User: The target is a response regulator receiver domain-containing protein from Belliella. How does this minibinder sit on it?

Target: MSRTEVLIIDDDPGVLFYHELMVKESGLSEKPLTFNNAEKALHYINSKRFEDINLLIFLDLNMPKVSGWELLDTLTKGNFKNIDQVIIVTSSLSLSDKAKAKEYKLVKNFWEKPLTEKNCKSLMDS

Starting binder: MNIKEKKEEFIKVIDDPKLKRKIERLFDLLEEFMKSDKYDWTDEDKESVIKWFLLHLEKIIKDAKEAKQ

Backbone model:
């Protein structure tokens, strides 16, 4: 049985800490991994490409240099079999961003910051 | 930074033992984060983390008290 790893990708230190806290307190993961930029996150995801794991990814859209959209494009084009789902967590619920997010098969949810303990628990009903 | 003083201020006004334990745990995780060198956070970054943490912690406590009212 493959295990699930939780990744949190956001350039804001306060968001990274708070979302990690919510993931831990909900019981979704005891050791979520945090990445403060898209490049580091992609490197990790690539390194796990052939491992027997499933990745659950909380993704911020607004990151400098490589945006969350650019990362999402790369993950989609790469045909990564080790990604269970991507959940976009964003500072505002724009209808245009929500519509764009729906075009990505990997994206299962689109939520407003901050990620909450209730959000995380809702993912545990599998 | 007076994280210890803030922790005592928050704990002091909490009557519910389960909420008190949760708040203590959250402060322990904050202290663990502050010792981390994972991202080479600047002092300004660390200050932002503390500010964000305290803001949302106040909301958690306020919501818990209102639920009991």
């Amino acid at each position: 049985m493959s295990r699930t790893e939780v990744l949190i990708i956001d350039d804001d230190p306060g968001v990274l800490f708070y979302h990690e806290l919510m993931v831990k307190e909900s019981g979704l993961s005891e050791k979520p991994l945090t990445f403060n930029n898209a490049e580091k996150a992609l490197h990790y995801i690539n390194s796990k490409r052939f491992e027997d794991i499933n990745l659950l990814i909380f993704l911020d859209l607004n990151m400098p240099k490589v945006s969350g959209w650019e990362l999402l494009d790369t993950l989609t084009k790469g045909n990564f079999k080790n990604i269970d789902q991507v959940i976009i967590v964003t500072s505002s619920l724009s209808l245009s961003d929500k519509a764009k997010a729906k075009e990505y098969k990997l994206v299962k949810n689109f939520w407003e910051k901050p990620l909450t303990e209730k959000n995380c628990k809702s993912l545990m009903d599998s | 930074m007076n994280i210890k003083e803030k922790k005592e201020e928050f704990i002091k006004v909490i009557d519910d033992p389960k909420l008190k334990r949760k708040i203590e745990r959250l402060f322990d995780l904050l202290e663990e984060f502050m010792k981390s060198d994972k991202y080479d956070w600047t002092d300004e970054d660390k200050e932002s983390v503390i500010k964000w943490f305290l803001l949302h912690l106040e909301k958690i406590i306020k919501d818990a008290k209102e639920a009991k009212q």

Reply: Its second and third helices cover a largely hydrophobic target helix, from P13 to E25, while the loop between them reaches target T34. All structures and outcomes here are computed predictions, untested by experiment. Substitutions refer to the binder, and each mutant is compared with its parent sequence, the best design so far.

User: Binder V49 touches target P13, G14 and F17, and H56 touches target Y18. Are V49W and H56L tolerated together?

Reply: No, predicted affinity falls sharply, and no reliable binding arrangement emerges. Tryptophan may be too bulky here, though H56L could also be responsible.

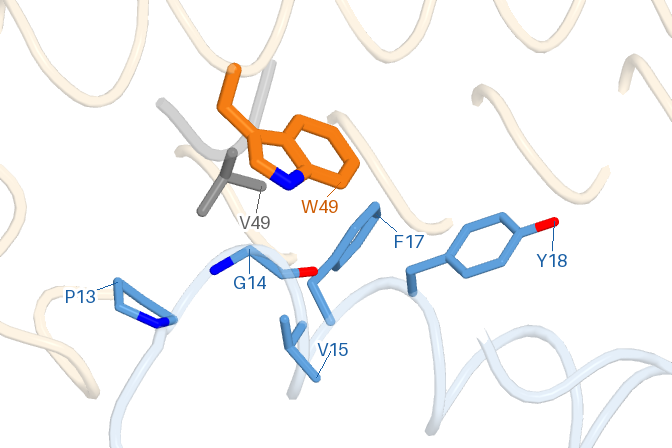
V49W near target P13, G14 and F17, with the old side chain gray, the new orange and target residues blue. Dashes in these pictures mark polar contacts in a single prediction; the text counts only contacts that most of the models share.

User: L30 meets target F17, and H56 meets target Y18. How would you classify L30M with H56T?

Reply: Affinity-reducing, in the prediction. Both contacts persist and binder S48 gains a hydrogen bond to target D12, but binder F53 leaves target L21, suggesting poorer packing.

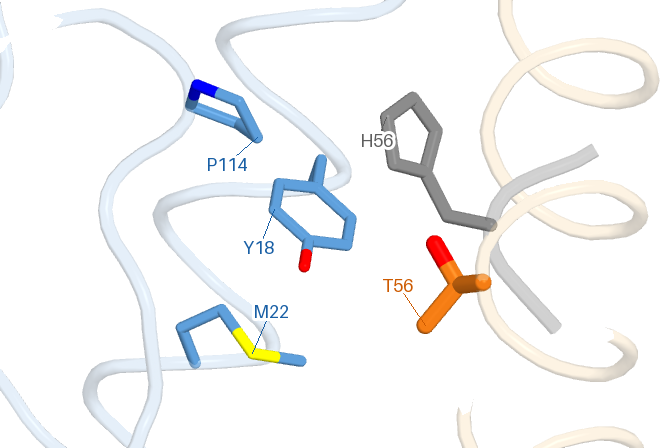
H56T beside target Y18, M22 and P114.

User: Does L30A alone, against target F17, make association less stable?

Reply: Yes, modelled stability drops. Alanine still reaches F17 but probably covers less of it, and binder K38 loses a hydrogen bond to target T34.

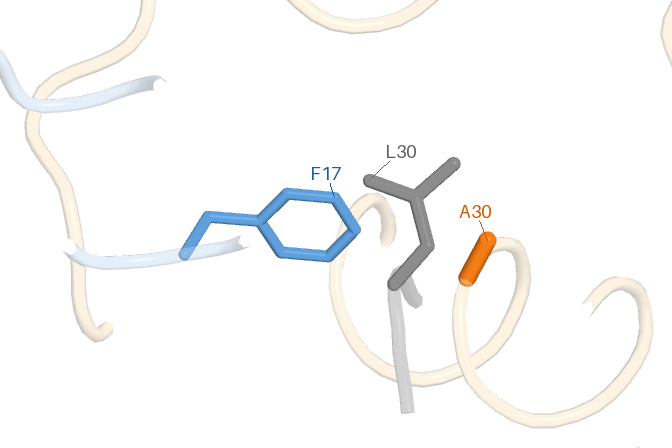
L30A beside target F17.

User: K38 hydrogen-bonds to target T34, while W52 covers target G14, V15, Y18 and P114. Are K38A and W52N tolerated?

Reply: No, predicted affinity declines, and the binder's placement becomes uncertain. Losing the broad aromatic surface may matter, but the effects cannot be separated.

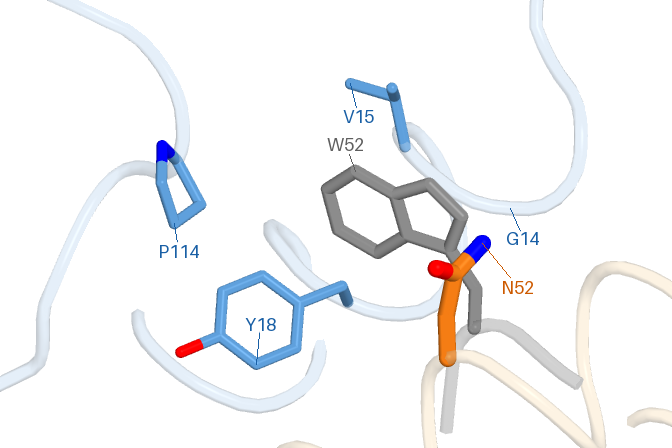
W52N near target G14, V15, Y18 and P114.

User: K22 forms a salt bridge with target E117. Where does K22L fall?

Reply: It is predicted to reduce affinity, with no dependable docking. Leucine cannot pair with glutamate, so the charge probably helps position the binder.

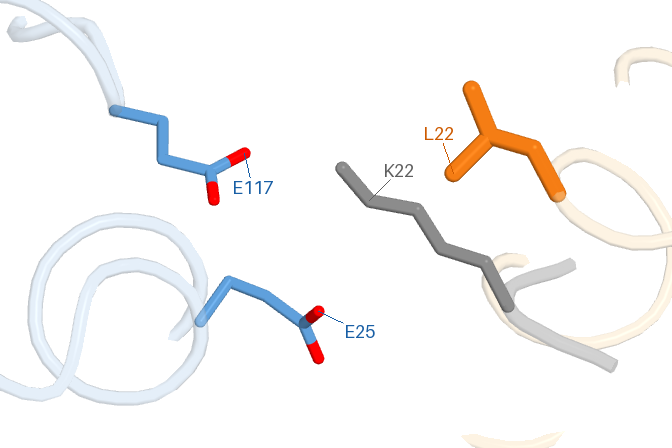
K22L near target E25 and E117.

User: F53 rests against target F17 and L21. Does F53Y destabilize the complex?

Reply: Yes, greatly, in the model, which finds no convincing arrangement. The added hydroxyl may be crowded or buried without a partner.

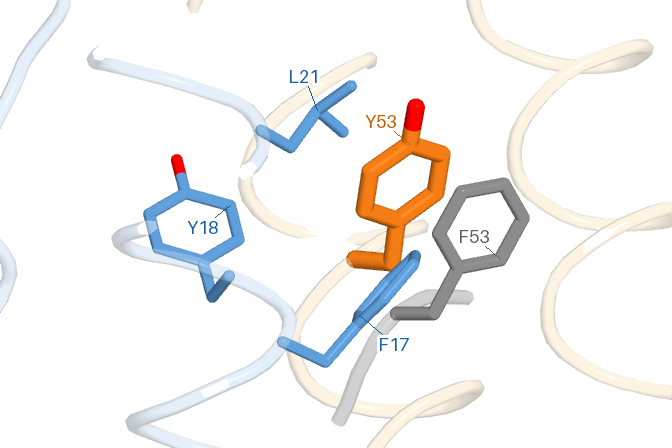
F53Y near target F17, Y18 and L21.

User: F33 touches target F17, and W41 touches target P13 and L16. Can the binder tolerate F33L with W41F?

Reply: No, expected affinity falls. L33 keeps F17, but F41 loses L16. The binder shifts, its K38 and Y39 trading hydrogen bonds with target T34 for interactions with target E20. The smaller side chains may seat it less securely.

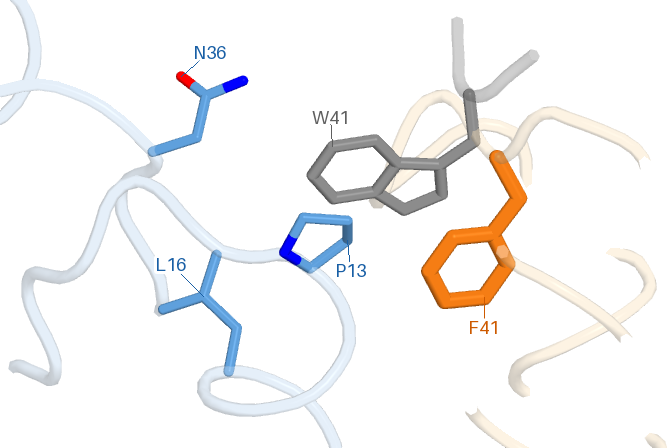
W41F near target P13, L16 and N36.

User: K38 and Y39 hydrogen-bond to target T34, and Y39 also contacts target L16, F35 and N36. How do you class K38N with Y39F?

Reply: As roughly neutral for predicted affinity. N38 only grazes target K40, F39 keeps L16 and N36, and the salt bridges from binder K22 and R25 disappear. Binder H56 gains target L21, M22 and a hydrogen bond to E25, perhaps compensating.

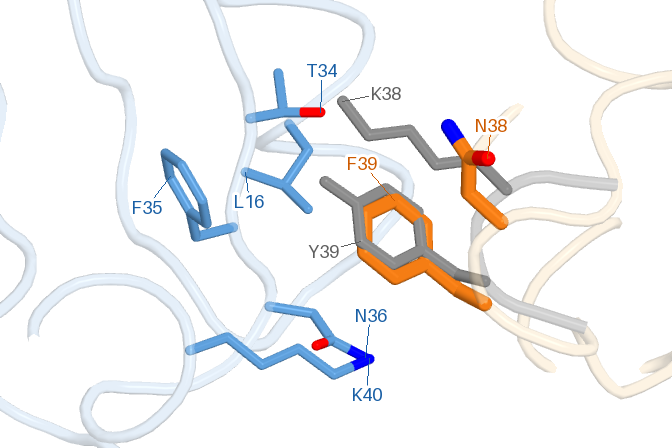
K38N and Y39F near target L16, T34, N36 and K40.

User: L29 lies against target L21. Does L29K make association less stable?

Reply: No, predicted association becomes much more stable, and this mutant becomes the parent sequence. K29 still touches L21, so the contacts do not explain the gain. Lysine's hydrocarbon stem may preserve packing while its charge suits nearby target E25.

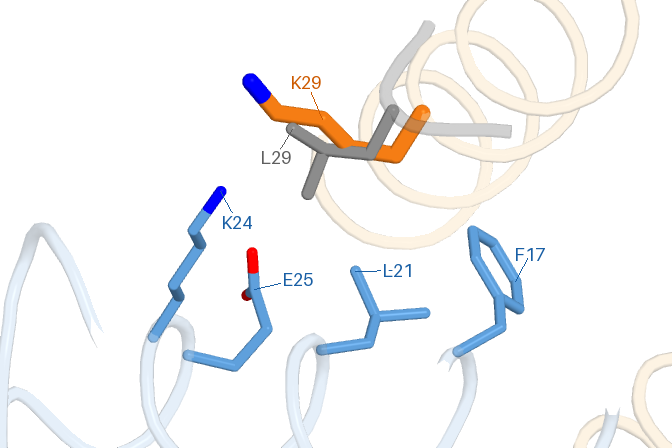
L29K near target F17, L21, K24 and E25.

User: L30 meets target F17, and V49 meets target P13, G14 and F17. Are L30V and V49I tolerated?

Reply: No, computed affinity drops steeply. Both still touch F17, but I49 loses target P13 and binder W41 loses target L16. This patch seems sensitive to side-chain shape.

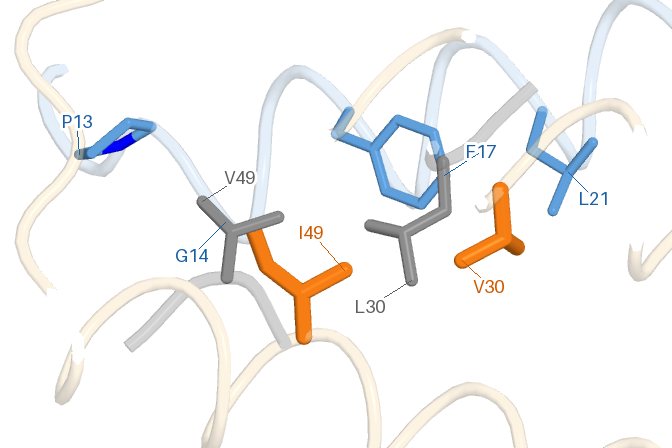
L30V and V49I near target P13, G14, F17 and L21.

User: W52 covers target G14, V15, Y18 and P114, and H56 now touches the last two. What class is W52Y with H56N?

Reply: Affinity-enhancing, by prediction, and both enter the parent sequence. Y52 gives up only P114, while N56 keeps both contacts. Smaller side chains may fit better together around target Y18, though neither can be credited alone.

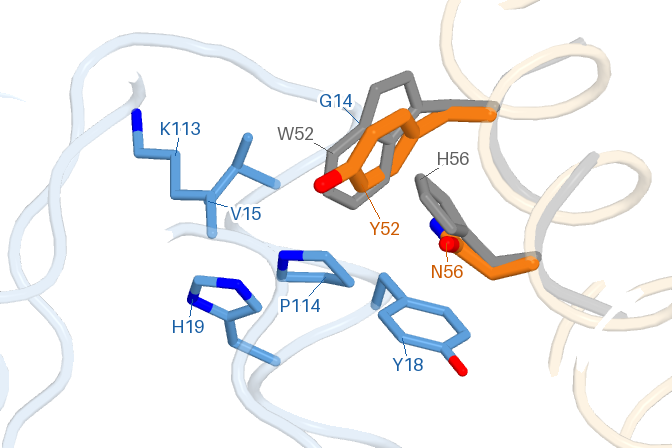
W52Y and H56N near target G14, V15, Y18 and P114.

User: Y39 hydrogen-bonds to target T34 and touches L16 and N36, while N56 meets target Y18 and P114. Does Y39F with N56D destabilize association?

Reply: Yes, severely, in the prediction, leaving no trustworthy placement. Y39F appeared in a neutral pair earlier, so suspicion falls on putting aspartate's charge against hydrophobic rings, although the parent sequence differs.

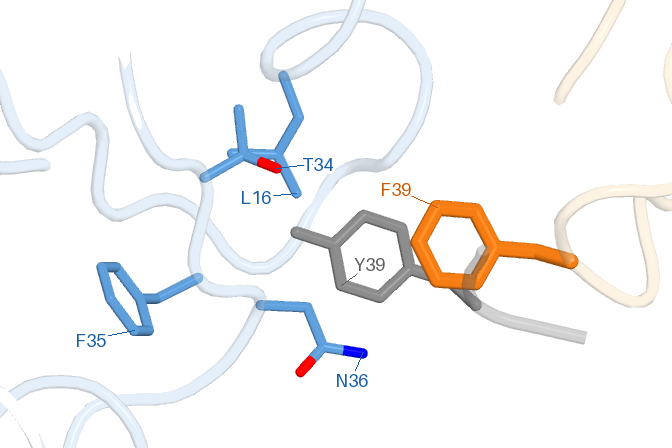
Y39F near target L16, T34, F35 and N36.

User: Is V49M alone tolerated against target P13, G14 and F17?

Reply: No, modelled affinity decreases. Methionine keeps those contacts, but binder K38 and Y39 each lose a hydrogen bond to target T34, and Y39 leaves target L16. The longer side chain may nudge the loop away.

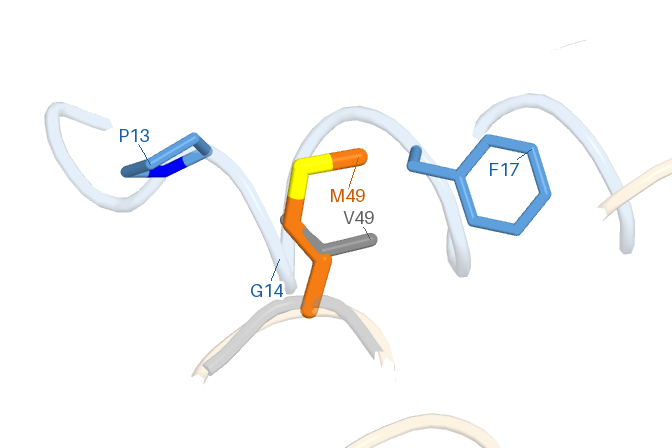
V49M beside target P13, G14 and F17.

User: L26 touches target L21 and E25, and V49 sits over target P13, G14 and F17. How would you classify L26Q with V49E?

Reply: Strongly affinity-reducing, as predicted, with no credible docking. Both put polar groups into hydrophobic packing, and burying glutamate is probably especially costly.

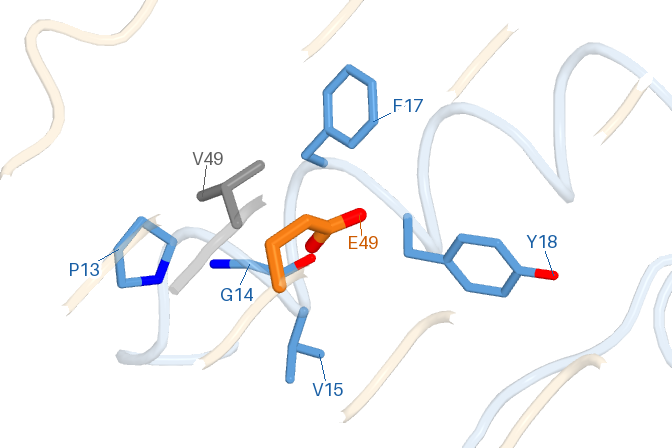
V49E near target P13, G14 and F17.

User: I3 has no lasting target contact, while L26 touches target L21 and E25. Does I3V with L26F lower stability?

Reply: No, the complex is predicted to be more stable, and both join the parent sequence. F26 adds target M22 and binder K22 gains target E25, though binder Y39 loses target L16. V3 stays off the interface, so the larger ring is the likelier, but unproven, cause.

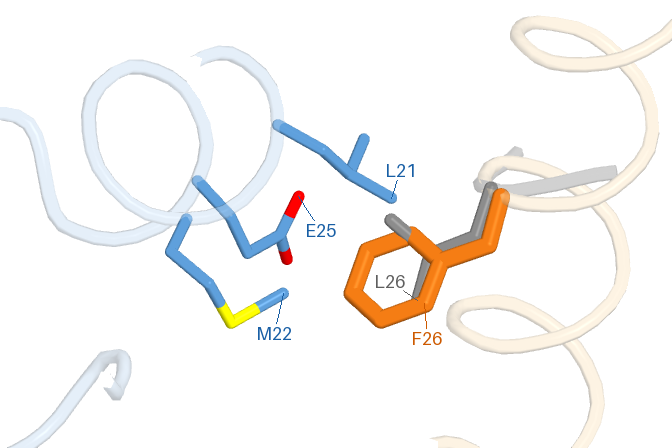
L26F beside target L21, M22 and E25.

User: L55 makes no consistent target contact. Is L55K tolerated?

Reply: Yes, with predicted affinity about unchanged, probably because lysine also stays clear of the target. The parent sequence keeps leucine.

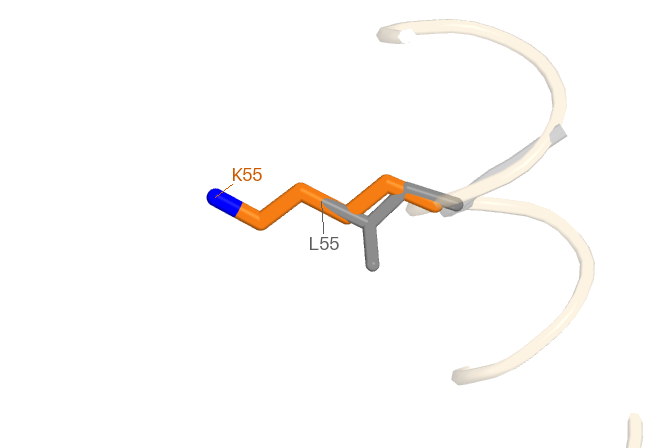
L55K, with no target residue close enough to draw.

User: R25 forms a salt bridge with target E25, and N56 touches target Y18 and P114. How do you class R25N with N56V?

Reply: As greatly reducing predicted affinity. N25 offers only a hydrogen bond to E25, V56 loses P114, and binder F53 leaves target L21. Lost charge pairing and poorer packing could both contribute.

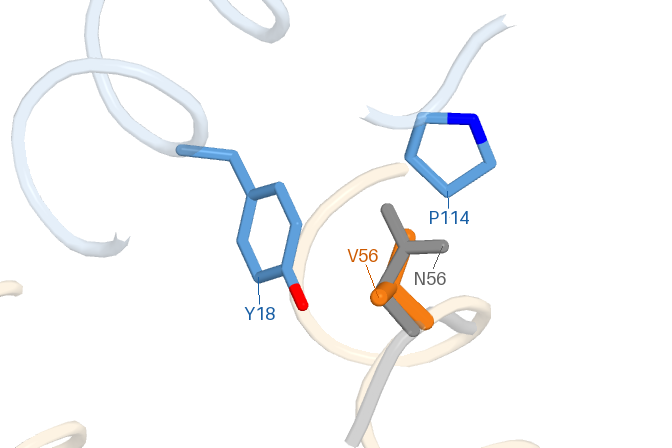
N56V beside target Y18 and P114.

User: Which design is best overall?

Reply: The one carrying I3V, L26F, L29K, W52Y and H56N. It has a confidently modelled interface and is predicted to bind far better than the start.

Final binder: MNVKEKKEEFIKVIDDPKLKRKIERFFDKLEEFMKSDKYDWTDEDKESVIKYFLLNLEKIIKDAKEAKQ

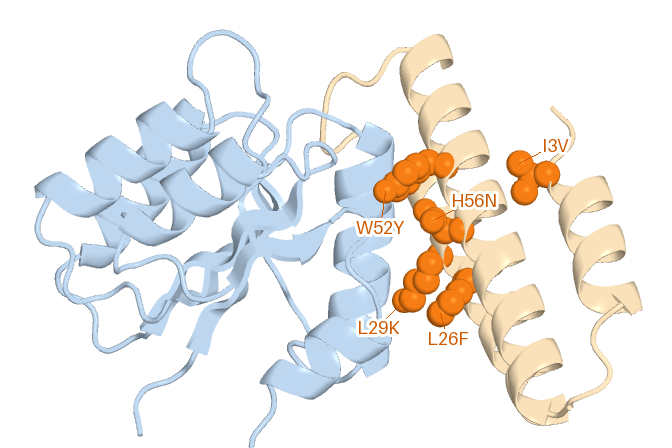
The final complex, target pale blue and binder pale orange, with side chains that differ from the start as orange spheres.

User: What does this target want from a binder?

Reply: The predictions favor closely fitted hydrophobic side chains around target P13, G14, F17 and L21: binder L30, V49 and F53, with F33 and W41 supported only as a pair. They also favor F26 reaching target M22, and an aromatic Y52 with a small, neutral N56 around target Y18.

At the edge, they favor positive charge: binder K22 and R25 facing target E117 and E25, and K29 beside target L21. The binder loop's hydrogen bonds to target T34 look less essential, since one mutant loses them at little predicted cost.

The predictions argue against enlarging binder V49, shrinking L30, adding a hydroxyl to F53 or removing the charge of K22. Acidic side chains at 49 and 56 also look unfavorable, though that evidence comes only from paired substitutions.